# Side-chain swaps in a minibinder against 1,4-dihydroxy-2-naphthoyl-CoA hydrolase

The target was 1,4-dihydroxy-2-naphthoyl-CoA hydrolase, an enzyme of menaquinone biosynthesis, from Actinomycetota.

Target sequence, possibly a single domain: MLRTAGTLVERMGIELVEAAPERLVATMPVAGNTQPYGLLHGGASVVLAETLGSVGAALHAGPDRVAVGVDVNATHHRAVREGTVTGTAEPLHLGRTTASYQVVVTDEAGRRVCTARITSQLRDAPPR

Starting minibinder of 63 residues: MVRVYDVEYENGKGQTRLLTIRLKDLPDADQQAQIVLDFLKAWGMRVLSMEAYDITEEEYENQ

Computed backbone of the complex, before any changes:
Amino acid sequence: MLRTAGTLVERMGIELVEAAPERLVATMPVAGNTQPYGLLHGGASVVLAETLGSVGAALHAGPDRVAVGVDVNATHHRAVREGTVTGTAEPLHLGRTTASYQVVVTDEAGRRVCTARITSQLRDAPPR
Amino acid sequence: MVRVYDVEYENGKGQTRLLTIRLKDLPDADQQAQIVLDFLKAWGMRVLSMEAYDITEEEYENQ
Repeated sequence: MLRTAGTLVERMGIELVEAAPERLVATMPVAGNTQPYGLLHGGASVVLAETLGSVGAALHAGPDRVAVGVDVNATHHRAVREGTVTGTAEPLHLGRTTASYQVVVTDEAGRRVCTARITSQLRDAPPR
Repeated sequence: MVRVYDVEYENGKGQTRLLTIRLKDLPDADQQAQIVLDFLKAWGMRVLSMEAYDITEEEYENQ
């Protein structure tokens, strides 16, 4: 059985919808990811954003390089109590040694919930 | 050219989901397909079907 049970992405219900170096989209439920007052935890939005930025950087790096996250910045704009949020990542910079993404998290009405910037360093992969 | 992978998969809850992956400028189509499958496996996705086809970069930019 080859499952990723216990990973943060699985525990949080994050699911990819689109993946390309130039655009990534994933969803995440609010249920199960709330802070004590019943609103979506700001840190959950950060995990969604980090996930999208990391996947994008890995896709940009290709099979011979690896991407290592080095920076996350996030600003939280709007509370969400229920439903599903969507993260959309687009590149700010796709270079040889660095990749940077902006991720916008939106609620079901398309309103901006969180804006994040994720920066990764690209390194040669170890010999296989 | 941009290669598109339309993937139908079963998530960890047994639900059928759709994922579209778009990759360009890769050197070996067979190697790229295996990398995609390995990526999906690492995410815990049980692939039910996968279709691959090419689109132009102009078409990609309009999506």

Nothing was measured at the bench: all structures and effects on binding are computed predictions.

## The second strand and the loop after it

The first step, I21L+K24L, underperformed the starting design in silico. In the binder's second strand, L21 rested against target A19, which I21 had only grazed. In the following loop, however, K24 had formed a salt bridge with target E22, and L24 found no lasting partner. Losing the charge pair may have outweighed the added packing, though the swaps were not tested separately. The starting design remained the parent, the best design so far and the basis for the next step.

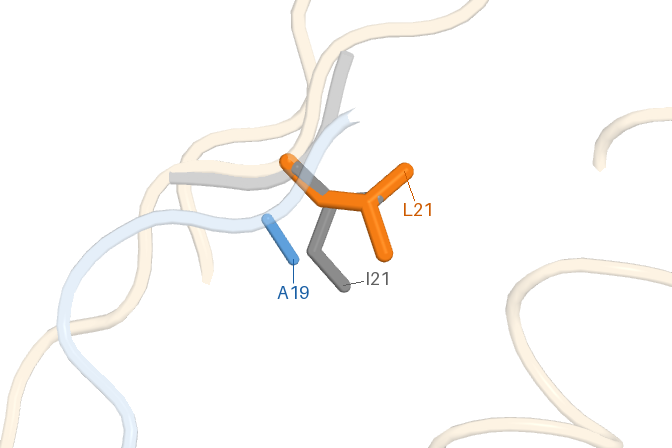
I21L beside target A19, with the old side chain in gray, the new one in orange and the target in blue. Each close-up shows one of several predicted models, with close polar atoms joined by dashes; only those that persist from model to model count as bonds in the text.

With T20W+I21F, predicted binding was far weaker, and the pair was dropped. Binder position 20 kept its backbone hydrogen bonds to target V17 and A19, and the tryptophan added packing on target E18. Binder F21 reached target A19 and L59, while binder Y9 gained a hydrogen bond to the backbone of target L16. These gains do not explain the result, although two large rings may have strained the paired strands.

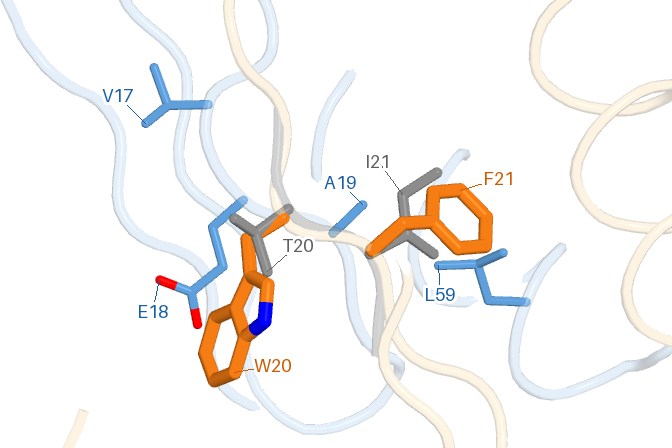
T20W+I21F with target V17, E18, A19 and L59.

## The helices and an adjoining loop

F39L, in the binder's first helix, outperformed the parent in silico. Leucine lay against the same target residues as phenylalanine, L16 and V55, and binder W43, a turn further along, gained contacts with target I14 and E15. The smaller, more flexible side chain probably covered this hydrophobic patch while leaving the tryptophan room to settle. F39L was carried forward.

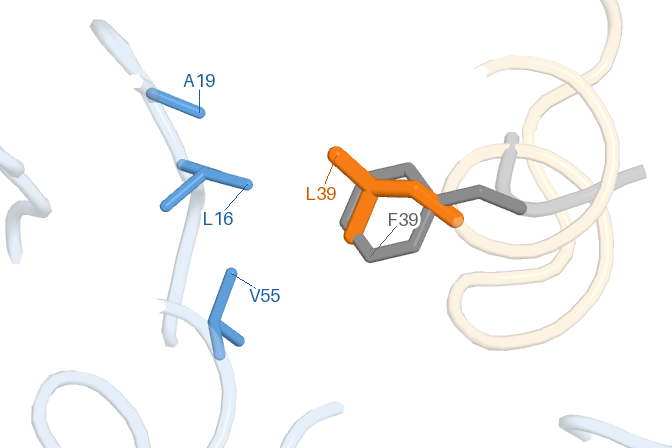
F39L with target L16, A19 and V55.

Y60E, in the second helix, left predicted binding essentially unchanged and was not kept. The tyrosine had leaned on target E22 and hydrogen-bonded to it, whereas glutamate, which shares that residue's charge, made no persistent contact. The tyrosine's interaction apparently contributed little.

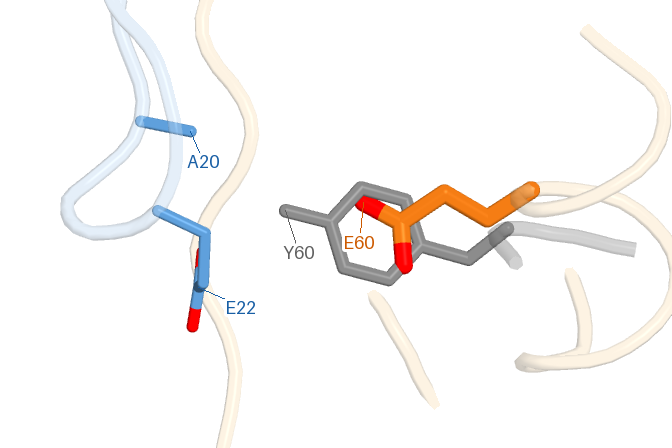
Y60E with target A20 and E22.

Predicted affinity was also about the same with G44L, in the loop after the first helix. Glycine had brushed target T4, and leucine did no more than brush target R3 and T4, while binder L39 lost contact with target V55. A hydrophobic side chain generally helps when it is buried, and this one seemed to find no pocket. The parent kept its glycine.

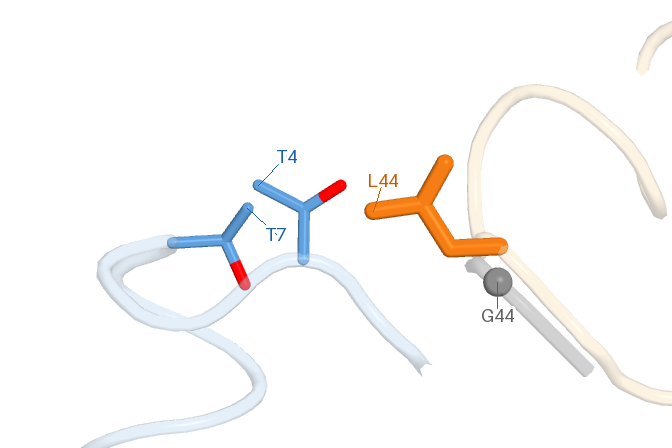
G44L with target T4 and T7.

## Along the strand pairing and the loops

The calculation neither favored nor disfavored L19I, so the parent stood. In the second strand, binder L19 had spanned target L16, V17 and E18. Isoleucine held the first two, and binder L39 again slipped off target V55. The site appeared to tolerate different branching in an aliphatic side chain of the same size.

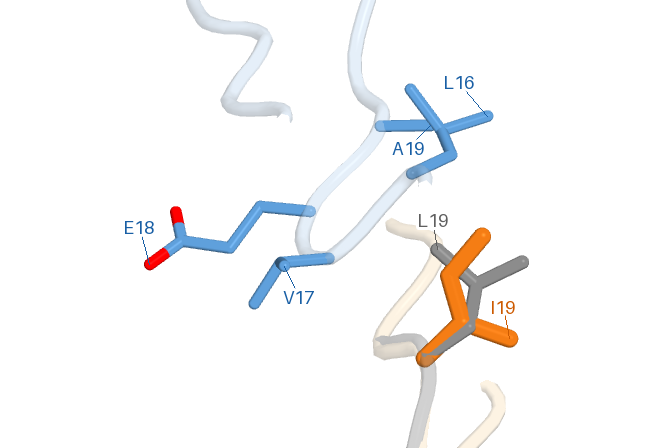
L19I with target L16, V17, E18 and A19.

M45I made no appreciable difference to predicted binding and was set aside. The binder's loop methionine had only skimmed target L16, and isoleucine had no stable contact, so there was probably little to lose in this parent.

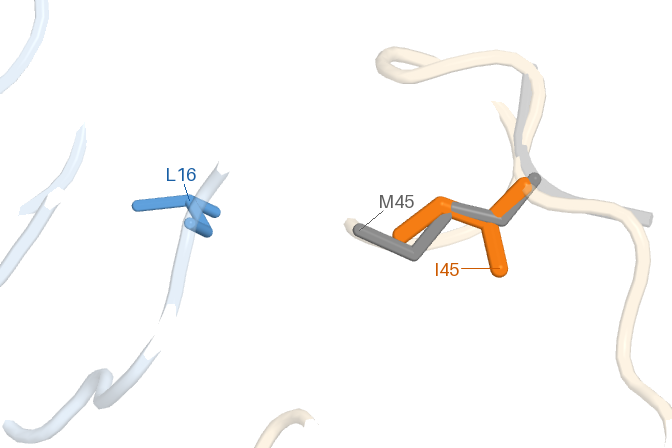
M45I with target L16.

The next step, R22I+G44D, performed on a par with the parent in silico and was not adopted. Binder position 22, in the second strand, gave up its salt bridge to target E18 but kept its backbone hydrogen bond to target A19. Binder D44 lost glycine's faint contact with target T4. Elsewhere, binder K24 gained packing on target E22, binder L39 left target L16 and V55, and binder W43 left target E15. The salt bridge seemed dispensable, unless another change masked its loss.

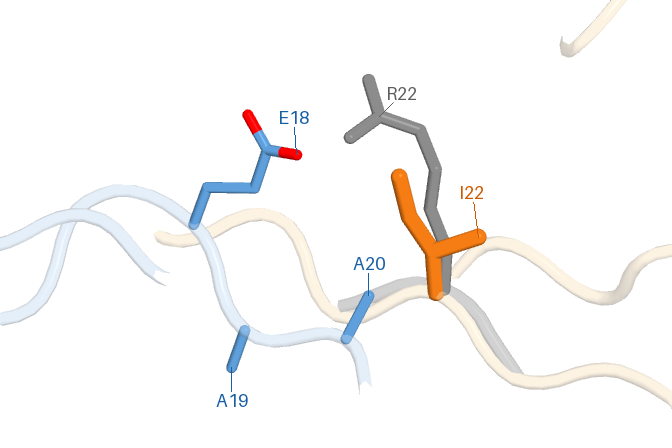
R22I with target E18, A19 and A20.

K24F lowered predicted affinity and was discarded. In this parent the loop lysine was only marginally in touch with target E22, and phenylalanine packed against it. An oily ring is a poor partner for a carboxylate, and removing a positive charge near it may have cost more than the packing returned. That reading also fits the earlier step containing K24L.

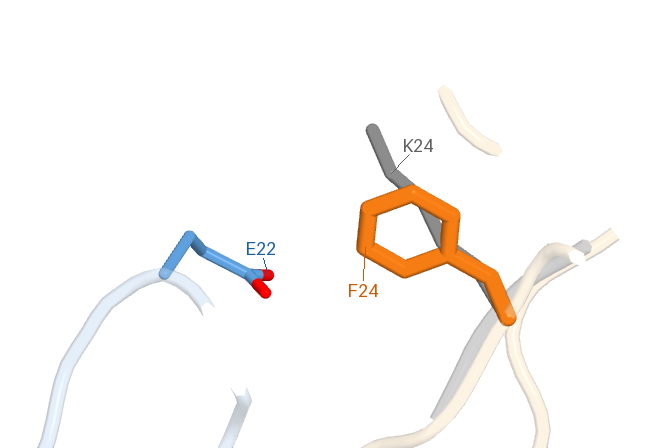
K24F with target E22.

R17F+L19E was strongly disfavored by the calculation and went no further. In the parent's second strand, R17 had formed a salt bridge with target E15, and L19 had covered target L16, V17 and E18. The variant could not be placed reliably on the target, so its contacts are unknown. Removing a positive charge and adding a negative one opposite two glutamates plausibly hurt, as did giving up leucine's packing, but neither swap can be singled out.

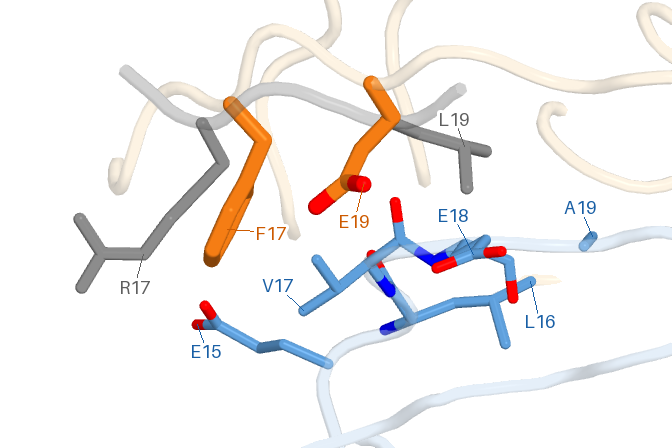
R17F+L19E laid onto the parent's pose, with target E15, L16, V17, E18 and A19.

## The first helix and the strand beside it

Predicted binding was stronger with R22Y+D38N. Binder Y22 kept the backbone bond to target A19 and traded arginine's salt bridge for packing on target E18 and A20. In the first helix, D38 had paired with target R128, whereas N38 merely grazed target P63. Binder Q34 and I35 also gained contacts with target P63 and L59, respectively. Broader packing may have more than repaid the lost charge pairs, though the credit cannot be divided between the swaps. Both entered the parent.

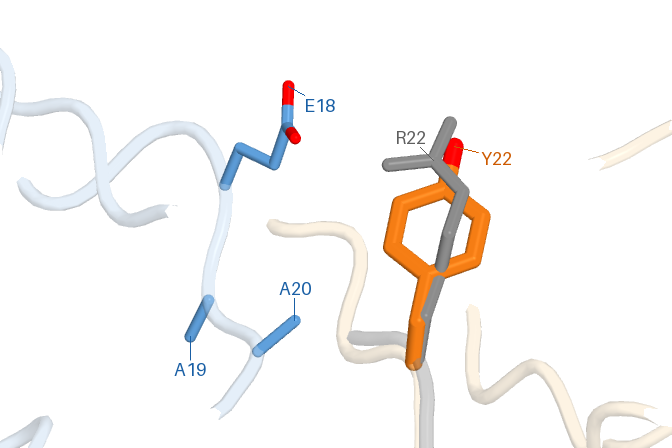
R22Y with target E18, A19 and A20.

L39F, which restored the original helix residue, reduced predicted binding. Phenylalanine touched target L16 as well as V55, where this parent's leucine touched only V55, and binder L23 gained target P21. But the helix lost contacts on either side: binder Q34 with target P63, binder I35 with target L59, and binder W43 with target I14. Together with the F39L step, this suggested that the ring kept its neighbors from seating well. Leucine stayed.

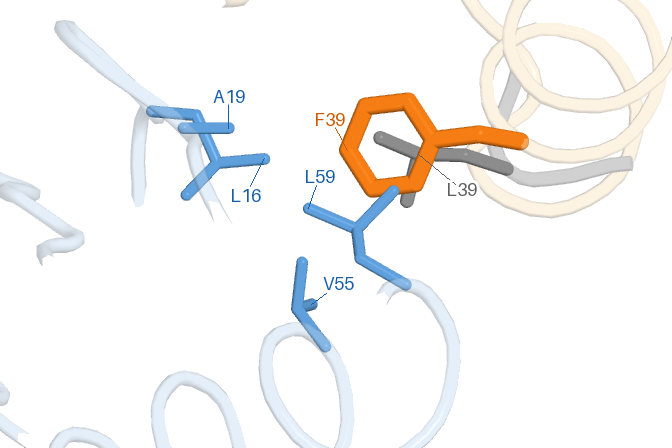
L39F with target L16, A19, V55 and L59.

Q32K+Q34M, both in the first helix, gave higher predicted affinity. Binder Q32 had lacked a steady partner, but K32 hydrogen-bonded to the backbone of target L59 and lay along target L59 and G62. Binder M34 gave up glutamine's contact with target P63. The pose shifted, bringing binder L23, I35 and V36 onto target P21, A58 and L59, respectively, while binder Y22, I35 and W43 left target A20, L59 and I14.

Lysine suits the end of a target helix, where its amine can meet exposed carbonyls and its long stem can cover nonpolar surface. That offers a plausible explanation, although no variant isolated Q32K. The pair was carried forward.

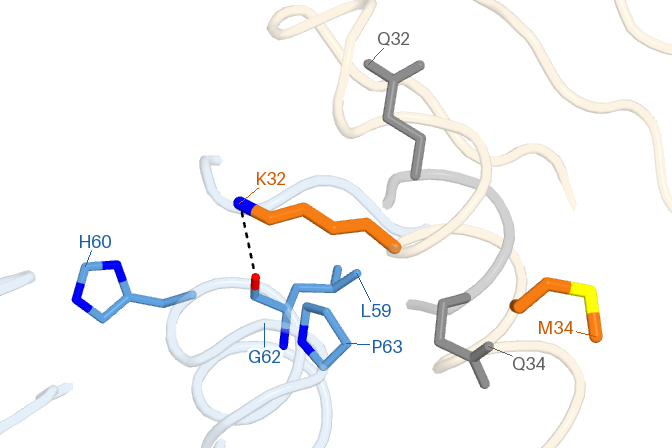
Q32K+Q34M with target L59, H60, G62 and P63.

## Opposite target E15 and L16

With R17T, predicted binding was about unchanged, and the parent retained arginine. Threonine still sat against target E15 and replaced the salt bridge with a hydrogen bond. A polar partner therefore seemed sufficient at this second-strand position, which makes the lost positive charge alone an unlikely explanation for the R17F+L19E result.

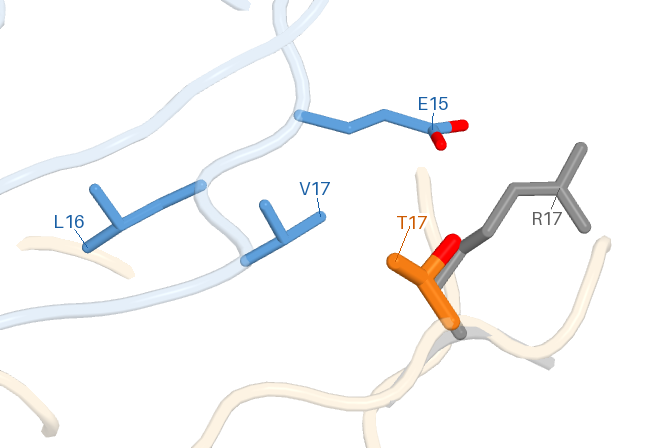
R17T with target E15, L16 and V17.

Y9D, in the binder's first strand, underperformed by a wide margin in silico and was rejected. The tyrosine had hydrogen-bonded to the backbone of target L16, and no trustworthy pose emerged for the variant. Aspartate is probably too short to make that bond, and it would bring negative charge toward target E10 and E15. Losing the ring might also have disturbed the binder's own fold.

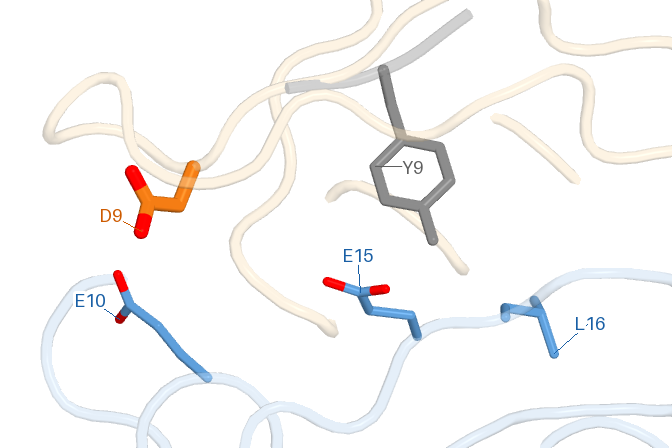
Y9D laid onto the parent's pose, with target E10, E15 and L16.

## Near the target's N-terminal loop

K41E, late in the first helix, weakened predicted binding and was not retained. Lysine had only glanced off target T4, and glutamate held no contact, yet the pose shifted. Binder K32 lost its hydrogen bond and packing with target L59, binder I35 left target A58, and binder D25 came near the like-charged target E22. New packing of binder N11 on target E15 and binder Y22 on target A20 apparently did not compensate. Charge acts at a distance, so reversing it may have altered how the whole helix sat.

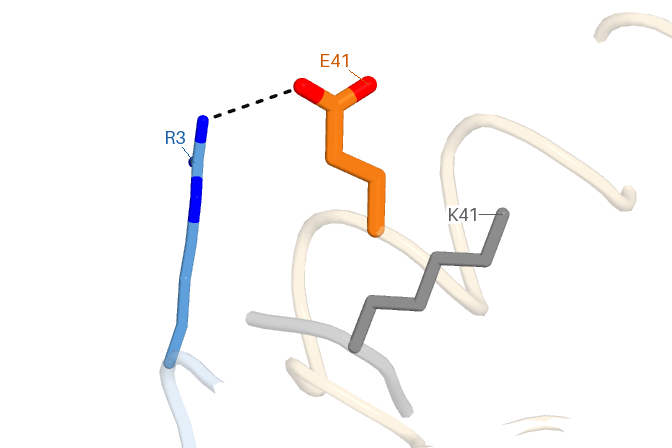
K41E with target R3.

Predicted affinity was far lower with L39F+A42G, and the parent was left as it was. Binder F39 again added target L16 to its contact with V55, while G42 lost alanine's packing on target L2. Binder Y22 gained target A20, but binder K24 lost its salt bridge to target E22 and binder K32 let go of target L59. L39F had been unfavorable alone in an earlier parent, and glycine may have added to the cost by removing a methyl group and loosening the helix.

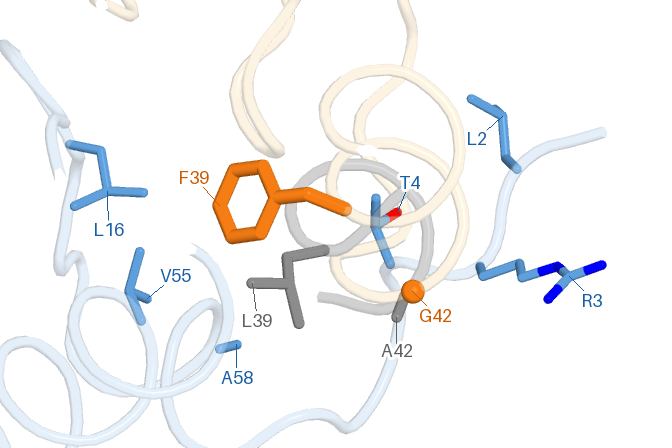
L39F+A42G with target L2, R3, T4, L16, V55 and A58.

The calculation disfavored L19F+A42D, and neither swap was kept. Binder F19 touched target L16 and V17 but no longer E18. Binder D42 left target L2 and scarcely reached target T7, and binder Y9 lost its hydrogen bond to target L16. The ring may have crowded that tyrosine, or aspartate may have been a poor substitute at a nonpolar helix contact; this step could not distinguish the two.

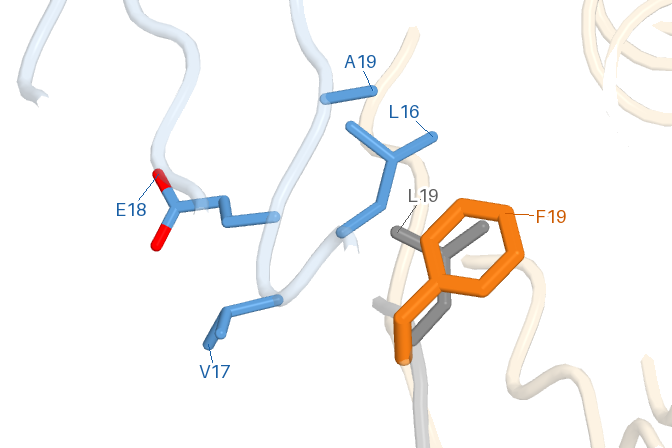
L19F with target L16, V17, E18 and A19.

## The interface as a whole

The best design was the parent established by Q32K+Q34M. It carried Q32K+Q34M+D38N+F39L+R22Y, far outperformed the starting design in silico, and had a confidently predicted interface.

Final sequence: MVRVYDVEYENGKGQTRLLTIYLKDLPDADQKAMIVLNLLKAWGMRVLSMEAYDITEEEYENQ

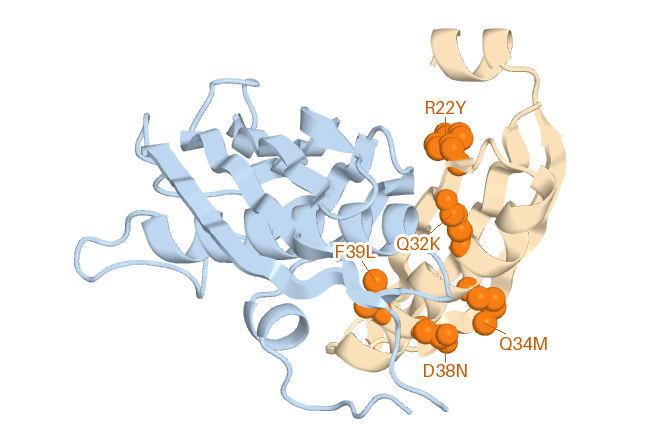
The final complex, with the target in pale blue, the binder in pale orange and the side chains that differ from the start as orange spheres.

The predictions favored a binder that paired a strand with the target's E15 to A20 strand and laid a helix over the neighboring hydrophobic surface. Binder T20 and Y22 supplied backbone hydrogen bonds to target V17 and A19. Around them, the preferred binder side chains were tyrosine at 9, a polar partner for target E15 at 17, leucine or isoleucine at 19, and lysine at 24 near target E22. Tyrosine at 22 was favored together with asparagine at 38.

Along the binder's first helix, the predictions favored leucine over phenylalanine at 39, against target V55, and lysine at 32, introduced with methionine at 34, against the backbone of target L59. Alanine at 42 covered target L2, and both pairs that replaced it lowered predicted affinity. Binder I35 and V36 packed around the end of the target helix, and binder W43 lay on target V9, T51 and V55, although these positions were never swapped. The swaps tried at binder positions 44, 45 and 60 brought no predicted gain.

The calculations argued against large rings at binder positions 20 and 21 together, hydrophobic residues at 24, acidic residues at 9 or 41, and the pairs R17F+L19E and L19F+A42D. Extra contact at a single position was an unreliable guide, since the favored steps were all accompanied by new packing from other residues of the first helix.